A glutamate on a strand of the target, a MoaD/ThiS family protein from Bacillota, offered a binder two things at once: a backbone to pair with and a negative charge to accommodate. The binder here was a nanobody, numbered sequentially along its chain, as was the target. All structures and outcomes below were computed, and none was measured in an experiment.

Target sequence: MEPIKVSVRGHVIKYFPGEQERFEFVSEGPISILDMLKALSVDPLLIMMVNVNGVKQPKTAMLQPGDDVLLFSPPAGG

Starting nanobody: EVQLVESGGGVVQPGGSLRLSCVASRIIIGGNPMAWYRQTPGNQRDWLATITRVGLKAYADSVKGRFTVSRDNAKNTVYLQMNSLRPEDTALYYCRDEDNGYWGQGTLVTVSS

Here is the predicted structure of the unmutated complex.
């Protein structure tokens, strides 16, 4: 199964597995960004912007195996 | 008392494979995120892989394509399949219950000619 390649920017890095800026996430099929975050025990409200394969997407977007996803959260705000 | 016990370590040549096991007692781990870490002398423990509560998996970039984490809930056991081993993989390997923070004592893997 081809992994989803995850990149994380900003202060939220510490909430992801191993506190890694980059890691691979494996699911058996398509998964929404929200469901991926839930599986990783990351509060979706911490993530402000998402890019999938270089294109901005909502957090409800579906990820496919092999996708590149960038999760971004500038300084925390209300 | 909760215990996590790793086993399966040993000496293997570069390019070889090993399967590590982590058996839990006094706690049911099938619903918990479980992770594997490794440590070399003088360094902090490095995260390698996590199997999530729902069975989805995450891997450090350094082990992509070579290591696979899995779980057998009937045996209360988590596994790490390590393929294409390199000398740099020589380390003490630990499993961890990420919800509760329990660590095992570790199992030694040596990759050497």
């Amino acid at each position: 199964m081809e992994p989803i390649k995850v990149s994380v920017r900003g202060h939220v890095i510490k909430y992801f597995p191993g506190e890694q800026e980059r890691f691979e996430f494996v699911s058996e099929g398509p998964i929404s960004i929200l469901d991926m975050l839930k599986a990783l025990s990351v509060d979706p409200l911490l993530i402000m912007m998402v890019n999938v394969n270089g294109v901005k997407q909502p957090k409800t977007a579906m990820l496919q195996p092999g996708d590149d996803v960038l999760l971004f959260s500038p300084p925390a705000g209300g | 008392e909760v215990q996590l016990v790793e086993s399966g370590g040993g000496v293997v040549q570069p390019g070889g494979s090993l399967r590590l096991s982590c058996v839990a007692s006094r706690i049911i781990i099938g619903g918990n995120p479980m992770a594997w870490y490794r440590q070399t002398p003088g360094n902090q423990r490095d995260w390698l892989a996590t199997i999530t509560r729902v069975g989805l998996k995450a891997y450090a970039d350094s082990v992509k394509g070579r290591f696979t984490v899995s779980r057998d809930n009937a045996k209360n056991t988590v596994y790490l399949q390590m393929n294409s081993l390199r000398p740099e993989d020589t380390a003490l390997y630990y499993c961890r219950d990420e919800d509760n923070g329990y660590w095992g004592q570790g199992t030694l893997v040596t990759v050497s000619s």

That glutamate, target Glu24, formed a backbone hydrogen bond with binder Tyr59, as target Val26 did with binder Lys57. Also in the binder's CDR2, Thr52 met target Ala39, Leu56 lay against target Phe25 and Ser27, and Ala58 rested on target Phe23. From the framework, Trp47 covered target Pro17, Gly18, Gln20 and Phe23, while Asp61 and Lys64 sat beside the glutamate. This design was the first parent sequence, and all changes were made in the binder.

Trial 1 put isoleucine in place of Pro33 in CDR1, with threonine in place of Val54 and arginine in place of Gly55 in CDR2. The variant was predicted to bind more tightly and became the parent sequence. Ile33 grazed target Ala39, Leu40 and Ser41, where proline had made no lasting contact. Position 54 lost a faint touch on target Ala39, and position 55 still had no steady partner. Such small differences did not explain the gain.

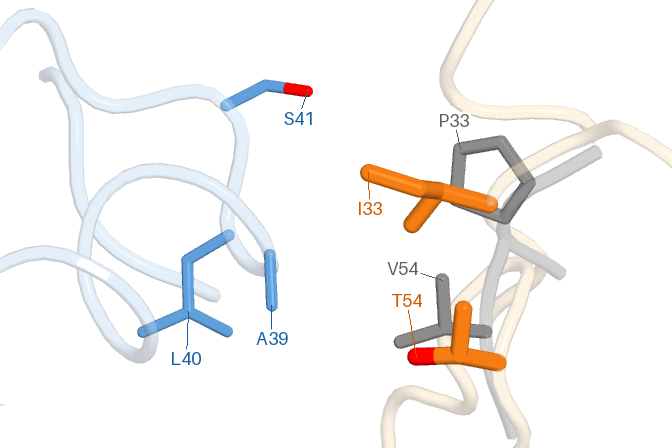
Isoleucine in place of Pro33 and threonine in place of Val54 near target Ala39, Leu40 and Ser41, with old side chains gray, new ones orange and target residues blue. Throughout, dashed lines are the polar contacts of just the one model drawn; the description keeps to bonds found in a majority of the models.

Trial 2, with lysine in place of Arg55, valine in place of Ala58 and alanine in place of Tyr59, was predicted to bind far more weakly. Ala58 had touched target Pro17 and Phe23 in the parent, and valine also reached Phe25 and Leu40. However, target Val26 lost both the tyrosine's packing and its backbone bond to binder Lys57. Extra bulk at position 58, the missing ring, or both may have loosened the strand pairing.

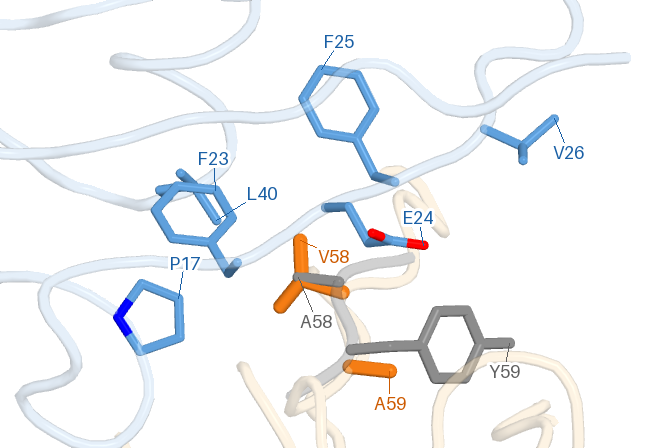
Valine in place of Ala58 and alanine in place of Tyr59, beside target Phe23 through Val26.

Trial 3 combined valine in place of Thr52 with leucine in place of Tyr59, and was predicted to destabilize the complex severely. The old residues had contacted target Ala39, Glu24 and Val26. The variant could not be placed reliably, so its contacts remained unknown.

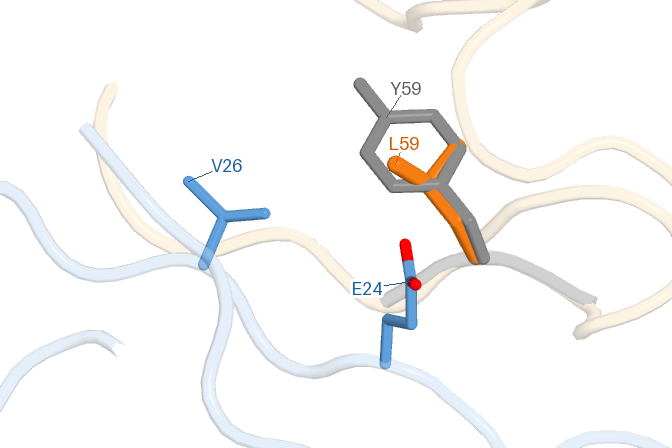
Leucine in place of Tyr59, with target Glu24 and Val26.

In trial 4, asparagine in place of Ile33 and glycine in place of both Thr52 and Arg55 gave much weaker predicted binding. Again no dependable arrangement emerged. Two glycines may have made CDR2 too flexible, besides removing the side chain that met target Ala39.

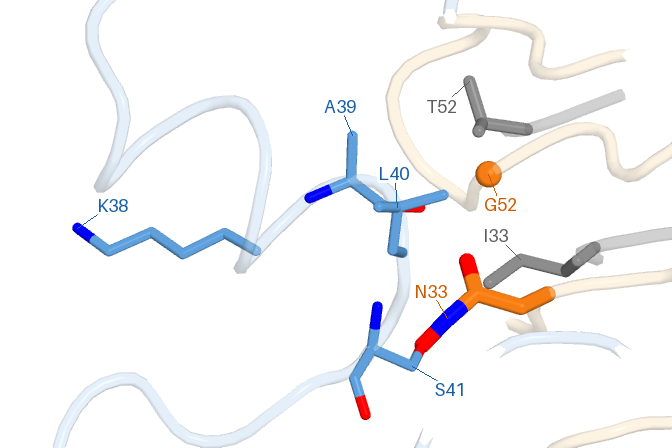
Asparagine in place of Ile33 and glycine in place of Thr52, near target Lys38 through Ser41.

Trial 5 introduced histidine in place of Asn32 in CDR1 and serine in place of Leu56. The pair was predicted to stabilize the complex and was carried forward. Position 32 had no steady contact before or after, and Ser56 kept target Phe25 but released Ser27. Binder Asp61 no longer lay near target Glu24, possibly easing repulsion, though neither change could be credited alone. In this new parent sequence, binder Arg55 rested against target Glu28.

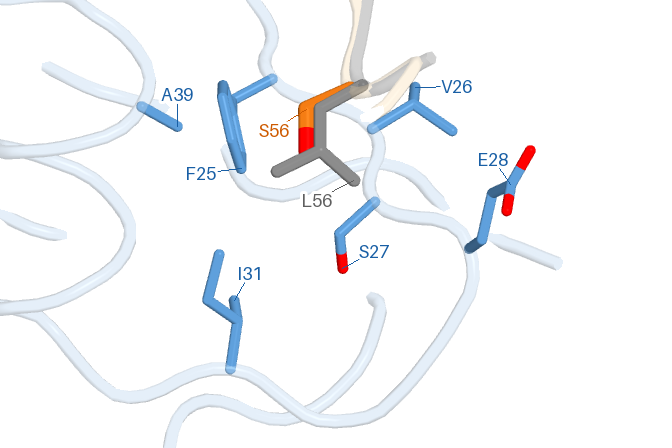
Serine in place of Leu56, near target Phe25 and Ser27.

Trial 6 carried isoleucine in place of Arg55, arginine in place of Ser56 and phenylalanine in place of Tyr59, and was predicted to bind far more weakly. Ile55 still touched target Glu28, Phe59 kept the tyrosine's contacts, and Arg56 reached target Ile31 and hydrogen-bonded to Ser27. Binder Ala58 left target Pro17. Losing the positive charge at position 55 may have outweighed the added contacts.

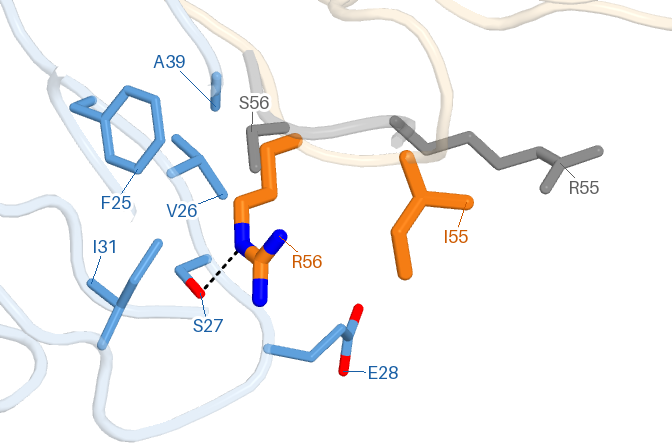
Arginine in place of Ser56 and isoleucine in place of Arg55, with target Phe25, Ser27, Glu28 and Ile31.

Valine in place of Ile29 in CDR1, glycine in place of Arg55 and threonine in place of Lys57 made up trial 7, which was predicted to destabilize the complex greatly. Position 29 had no steady partner in either form, and Thr57 preserved the backbone bond to target Val26. The visible losses, and plausible causes, were the contacts of position 55 with target Glu28 and of Ala58 with target Pro17.

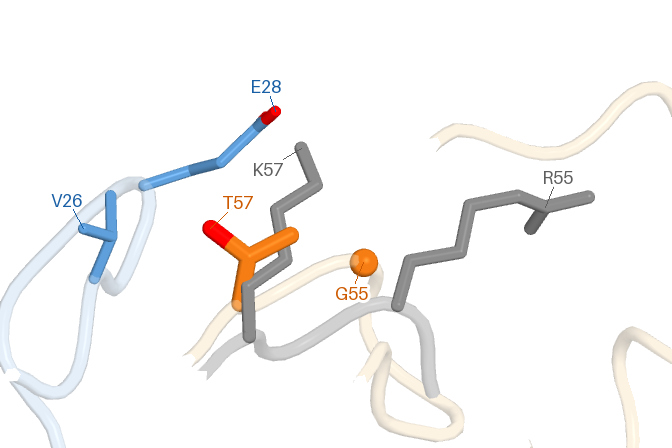
Threonine in place of Lys57 and glycine in place of Arg55, beside target Val26 and Glu28.

Trial 8 used valine in place of Ile33, glutamate in place of Arg55 and arginine in place of Lys57. It was predicted to bind more weakly. Arg57 added packing against target Val26, but Val33 brushed only target Ser41, and Glu55 lost contact with target Glu28, as might be expected of two negative charges.

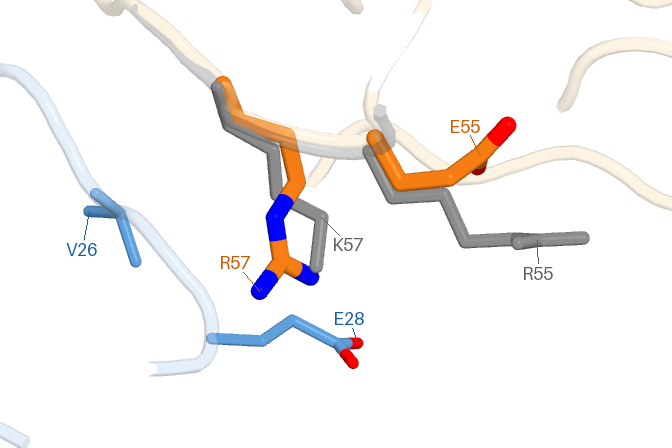
Arginine in place of Lys57 and glutamate in place of Arg55, beside target Val26 and Glu28.

With asparagine in place of Arg55, phenylalanine in place of Ser56 and tyrosine in place of Lys57, trial 9 was predicted to destabilize the complex. Phe56 spread beyond target Phe25 to Ser27, Ile31 and Ala39, and Tyr57 leaned on target Val26. Yet the contact with target Glu28 vanished and binder Asp61 again approached target Glu24, suggesting that broader packing did not make up for poorer charge matching.

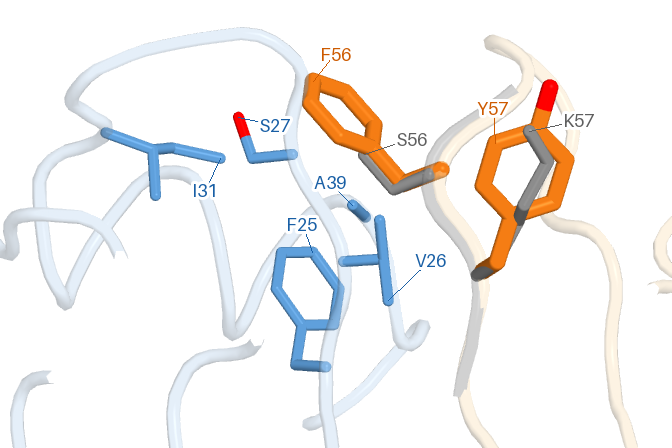
Phenylalanine in place of Ser56 and tyrosine in place of Lys57, with target Phe25, Val26, Ile31 and Ala39.

Trial 10 put isoleucine in place of Thr52, histidine in place of Arg55 and tyrosine in place of Ser56, and predicted binding was far weaker. Ile52 extended from target Ala39 to Leu40, His55 hydrogen-bonded to target Glu28, and Tyr56 covered the same patch as phenylalanine had. The contacts grew, and so did not account for the result.

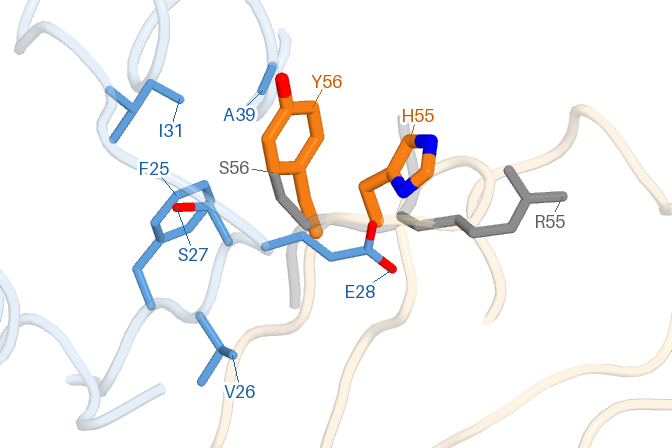
Tyrosine in place of Ser56 and histidine in place of Arg55, with target Phe25, Glu28, Ile31 and Ala39.

Trial 11 paired phenylalanine in place of Thr50 with glycine in place of Arg53, both in CDR2, and was predicted to destabilize the complex sharply. Thr50 had only skimmed target Pro17, and Arg53 target Ser41. No trustworthy complex was obtained, leaving crowding by the ring or a loosened loop as guesses.

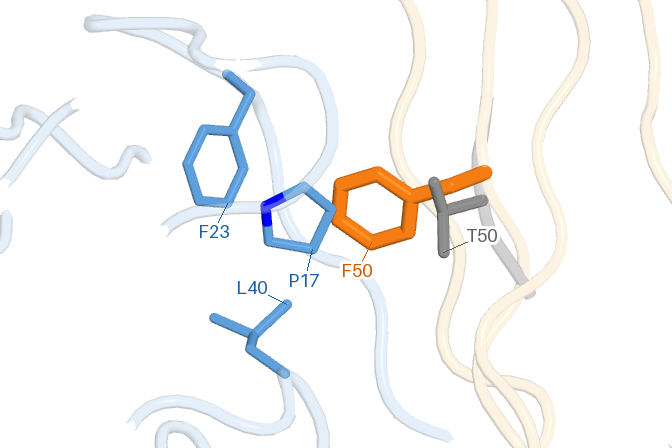
Phenylalanine in place of Thr50, near target Pro17, Phe23 and Leu40.

The trial 12 variant, with glycine in place of Arg55, alanine in place of Ser56 and threonine in place of Lys57, was predicted to bind much more weakly. Ala56 picked up target Ser27 and Thr57 kept its backbone bond, but the same contacts with target Glu28 and Pro17 disappeared as in trial 7. This cast suspicion on the two shared changes without separating them.

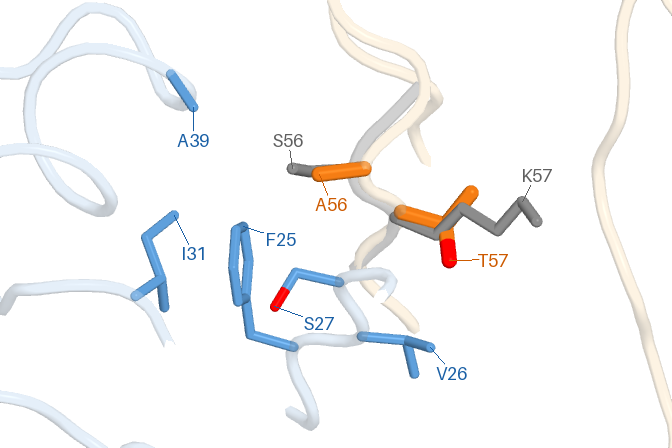
Alanine in place of Ser56 and threonine in place of Lys57, along target Phe25, Val26 and Ser27.

In trial 13, valine in place of Ile33 and histidine in place of Ala58 were predicted to destabilize the complex heavily. The variant's position on the target was uncertain. Alanine had fitted against target Pro17 and Phe23, where a histidine ring probably lacked room.

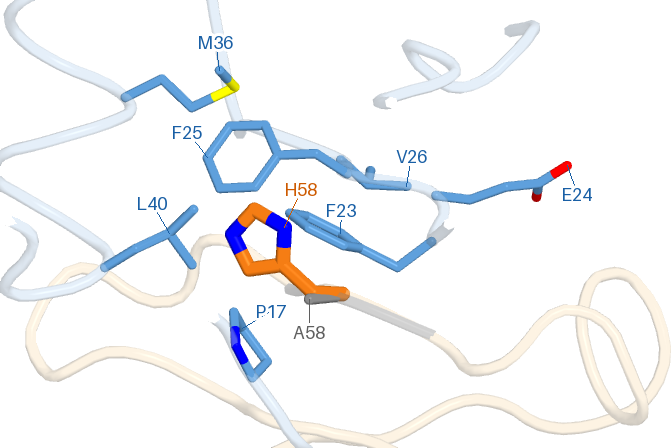
Histidine in place of Ala58, laid onto the parent's pose, with target Pro17, Phe23, Phe25 and Leu40.

Trial 14 tested valine in place of Thr52 with tryptophan in place of Tyr59, and was predicted to bind far more weakly. Val52 still met target Ala39. Trp59 kept the tyrosine's contacts, adding packing against target Pro3 and Glu24 and a hydrogen bond to the latter. Elsewhere, binder Ser56 gained target Ser27, Ala58 lost target Pro17, and Asp61 neared target Glu24. These shifts offered no clear reason for so large a decline.

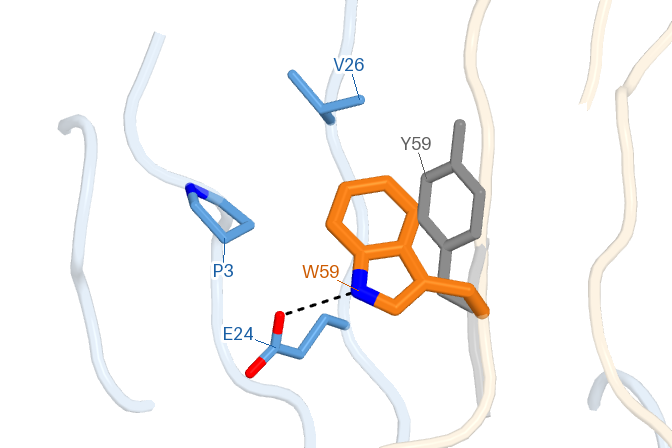
Tryptophan in place of Tyr59, among target Pro3, Glu24 and Val26.

Trial 15 brought glycine in place of Ser56 and asparagine in place of Tyr59, and was predicted to bind more weakly. Gly56 only grazed target Phe25 through Ser27. Asn59 held the backbone bond to target Glu24 but lost Val26, while binder Asp61 drew near target Glu24. Thinner packing along the strand was a likely cost.

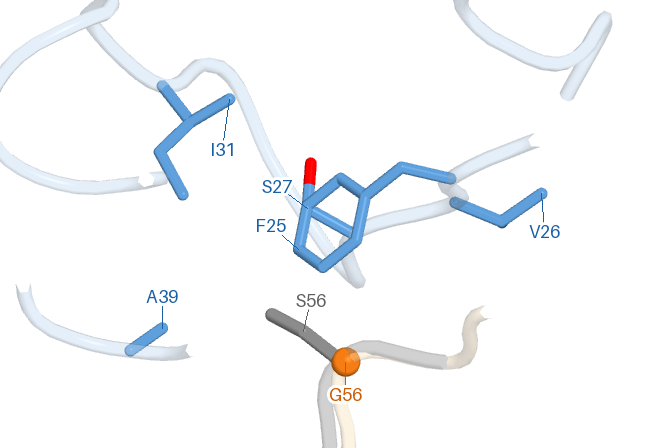
Glycine in place of Ser56, near target Phe25, Val26 and Ser27.

Trial 16 combined leucine in place of Ile28, valine in place of Ile29 and tryptophan in place of Tyr59. The changes were predicted to stabilize the complex and were kept. Neither CDR1 position had a steady contact before or after. Trp59 again lay against target Pro3, Glu24 and Val26 with its added hydrogen bond. The other shifts of trial 14 recurred, and binder Lys57 now also pressed on target Val26. The contrast suggested that Val52 had been the liability in trial 14, although the CDR1 changes may have helped indirectly.

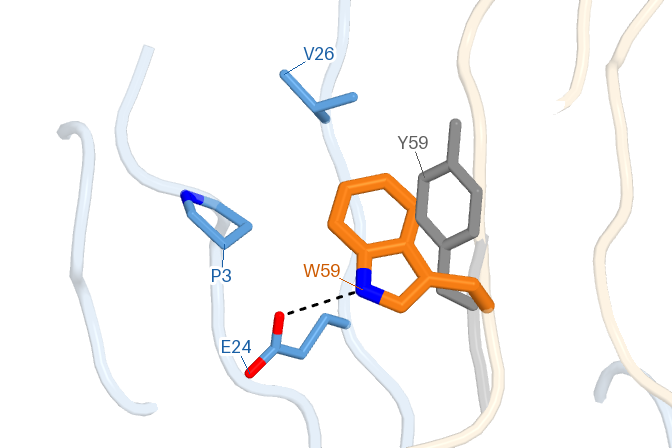
Tryptophan in place of Tyr59, with target Pro3, Glu24 and Val26.

This was the best design overall, predicted to bind far more tightly than the starting nanobody. It carried Ile33, Thr54 and Arg55 from trial 1, His32 and Ser56 from trial 5, and Leu28, Val29 and Trp59 from trial 16.

Final nanobody: EVQLVESGGGVVQPGGSLRLSCVASRILVGGHIMAWYRQTPGNQRDWLATITRTRSKAWADSVKGRFTVSRDNAKNTVYLQMNSLRPEDTALYYCRDEDNGYWGQGTLVTVSS

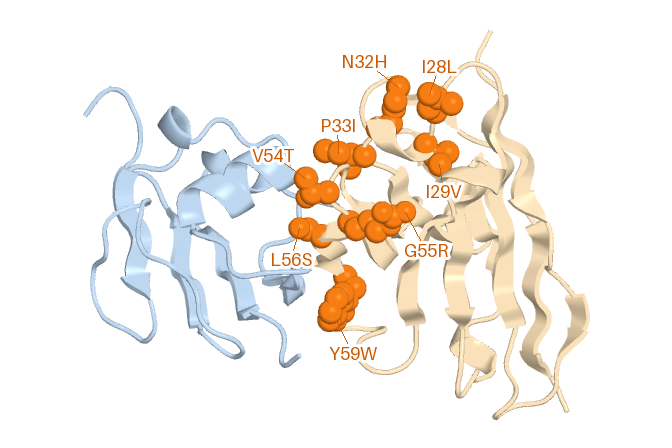
The whole final complex, with the target pale blue, the binder pale orange and side chains that differ from the start as orange spheres.

Against this target, the predictions favored a binder whose backbone at positions 57 and 59 paired with target Val26 and Glu24, supported by framework Trp47 over target Pro17 and Phe23. They favored a large aromatic residue able to hydrogen-bond at position 59, arginine at 55 beside target Glu28, serine at 56 against target Phe25, a small alanine at 58 against target Phe23, and threonine at 52 against target Ala39. In the final design, binder Lys64 formed a salt bridge with target Glu24, perhaps offsetting the nearby charge of binder Asp61.

The predictions disfavored every variant that replaced Thr52 or Arg55, enlarged Ala58, removed the ring at position 59, or swapped Ser56 for something bulky. Because changes always came in groups, each of these preferences remained an inference, and added contacts alone were a poor guide to predicted affinity.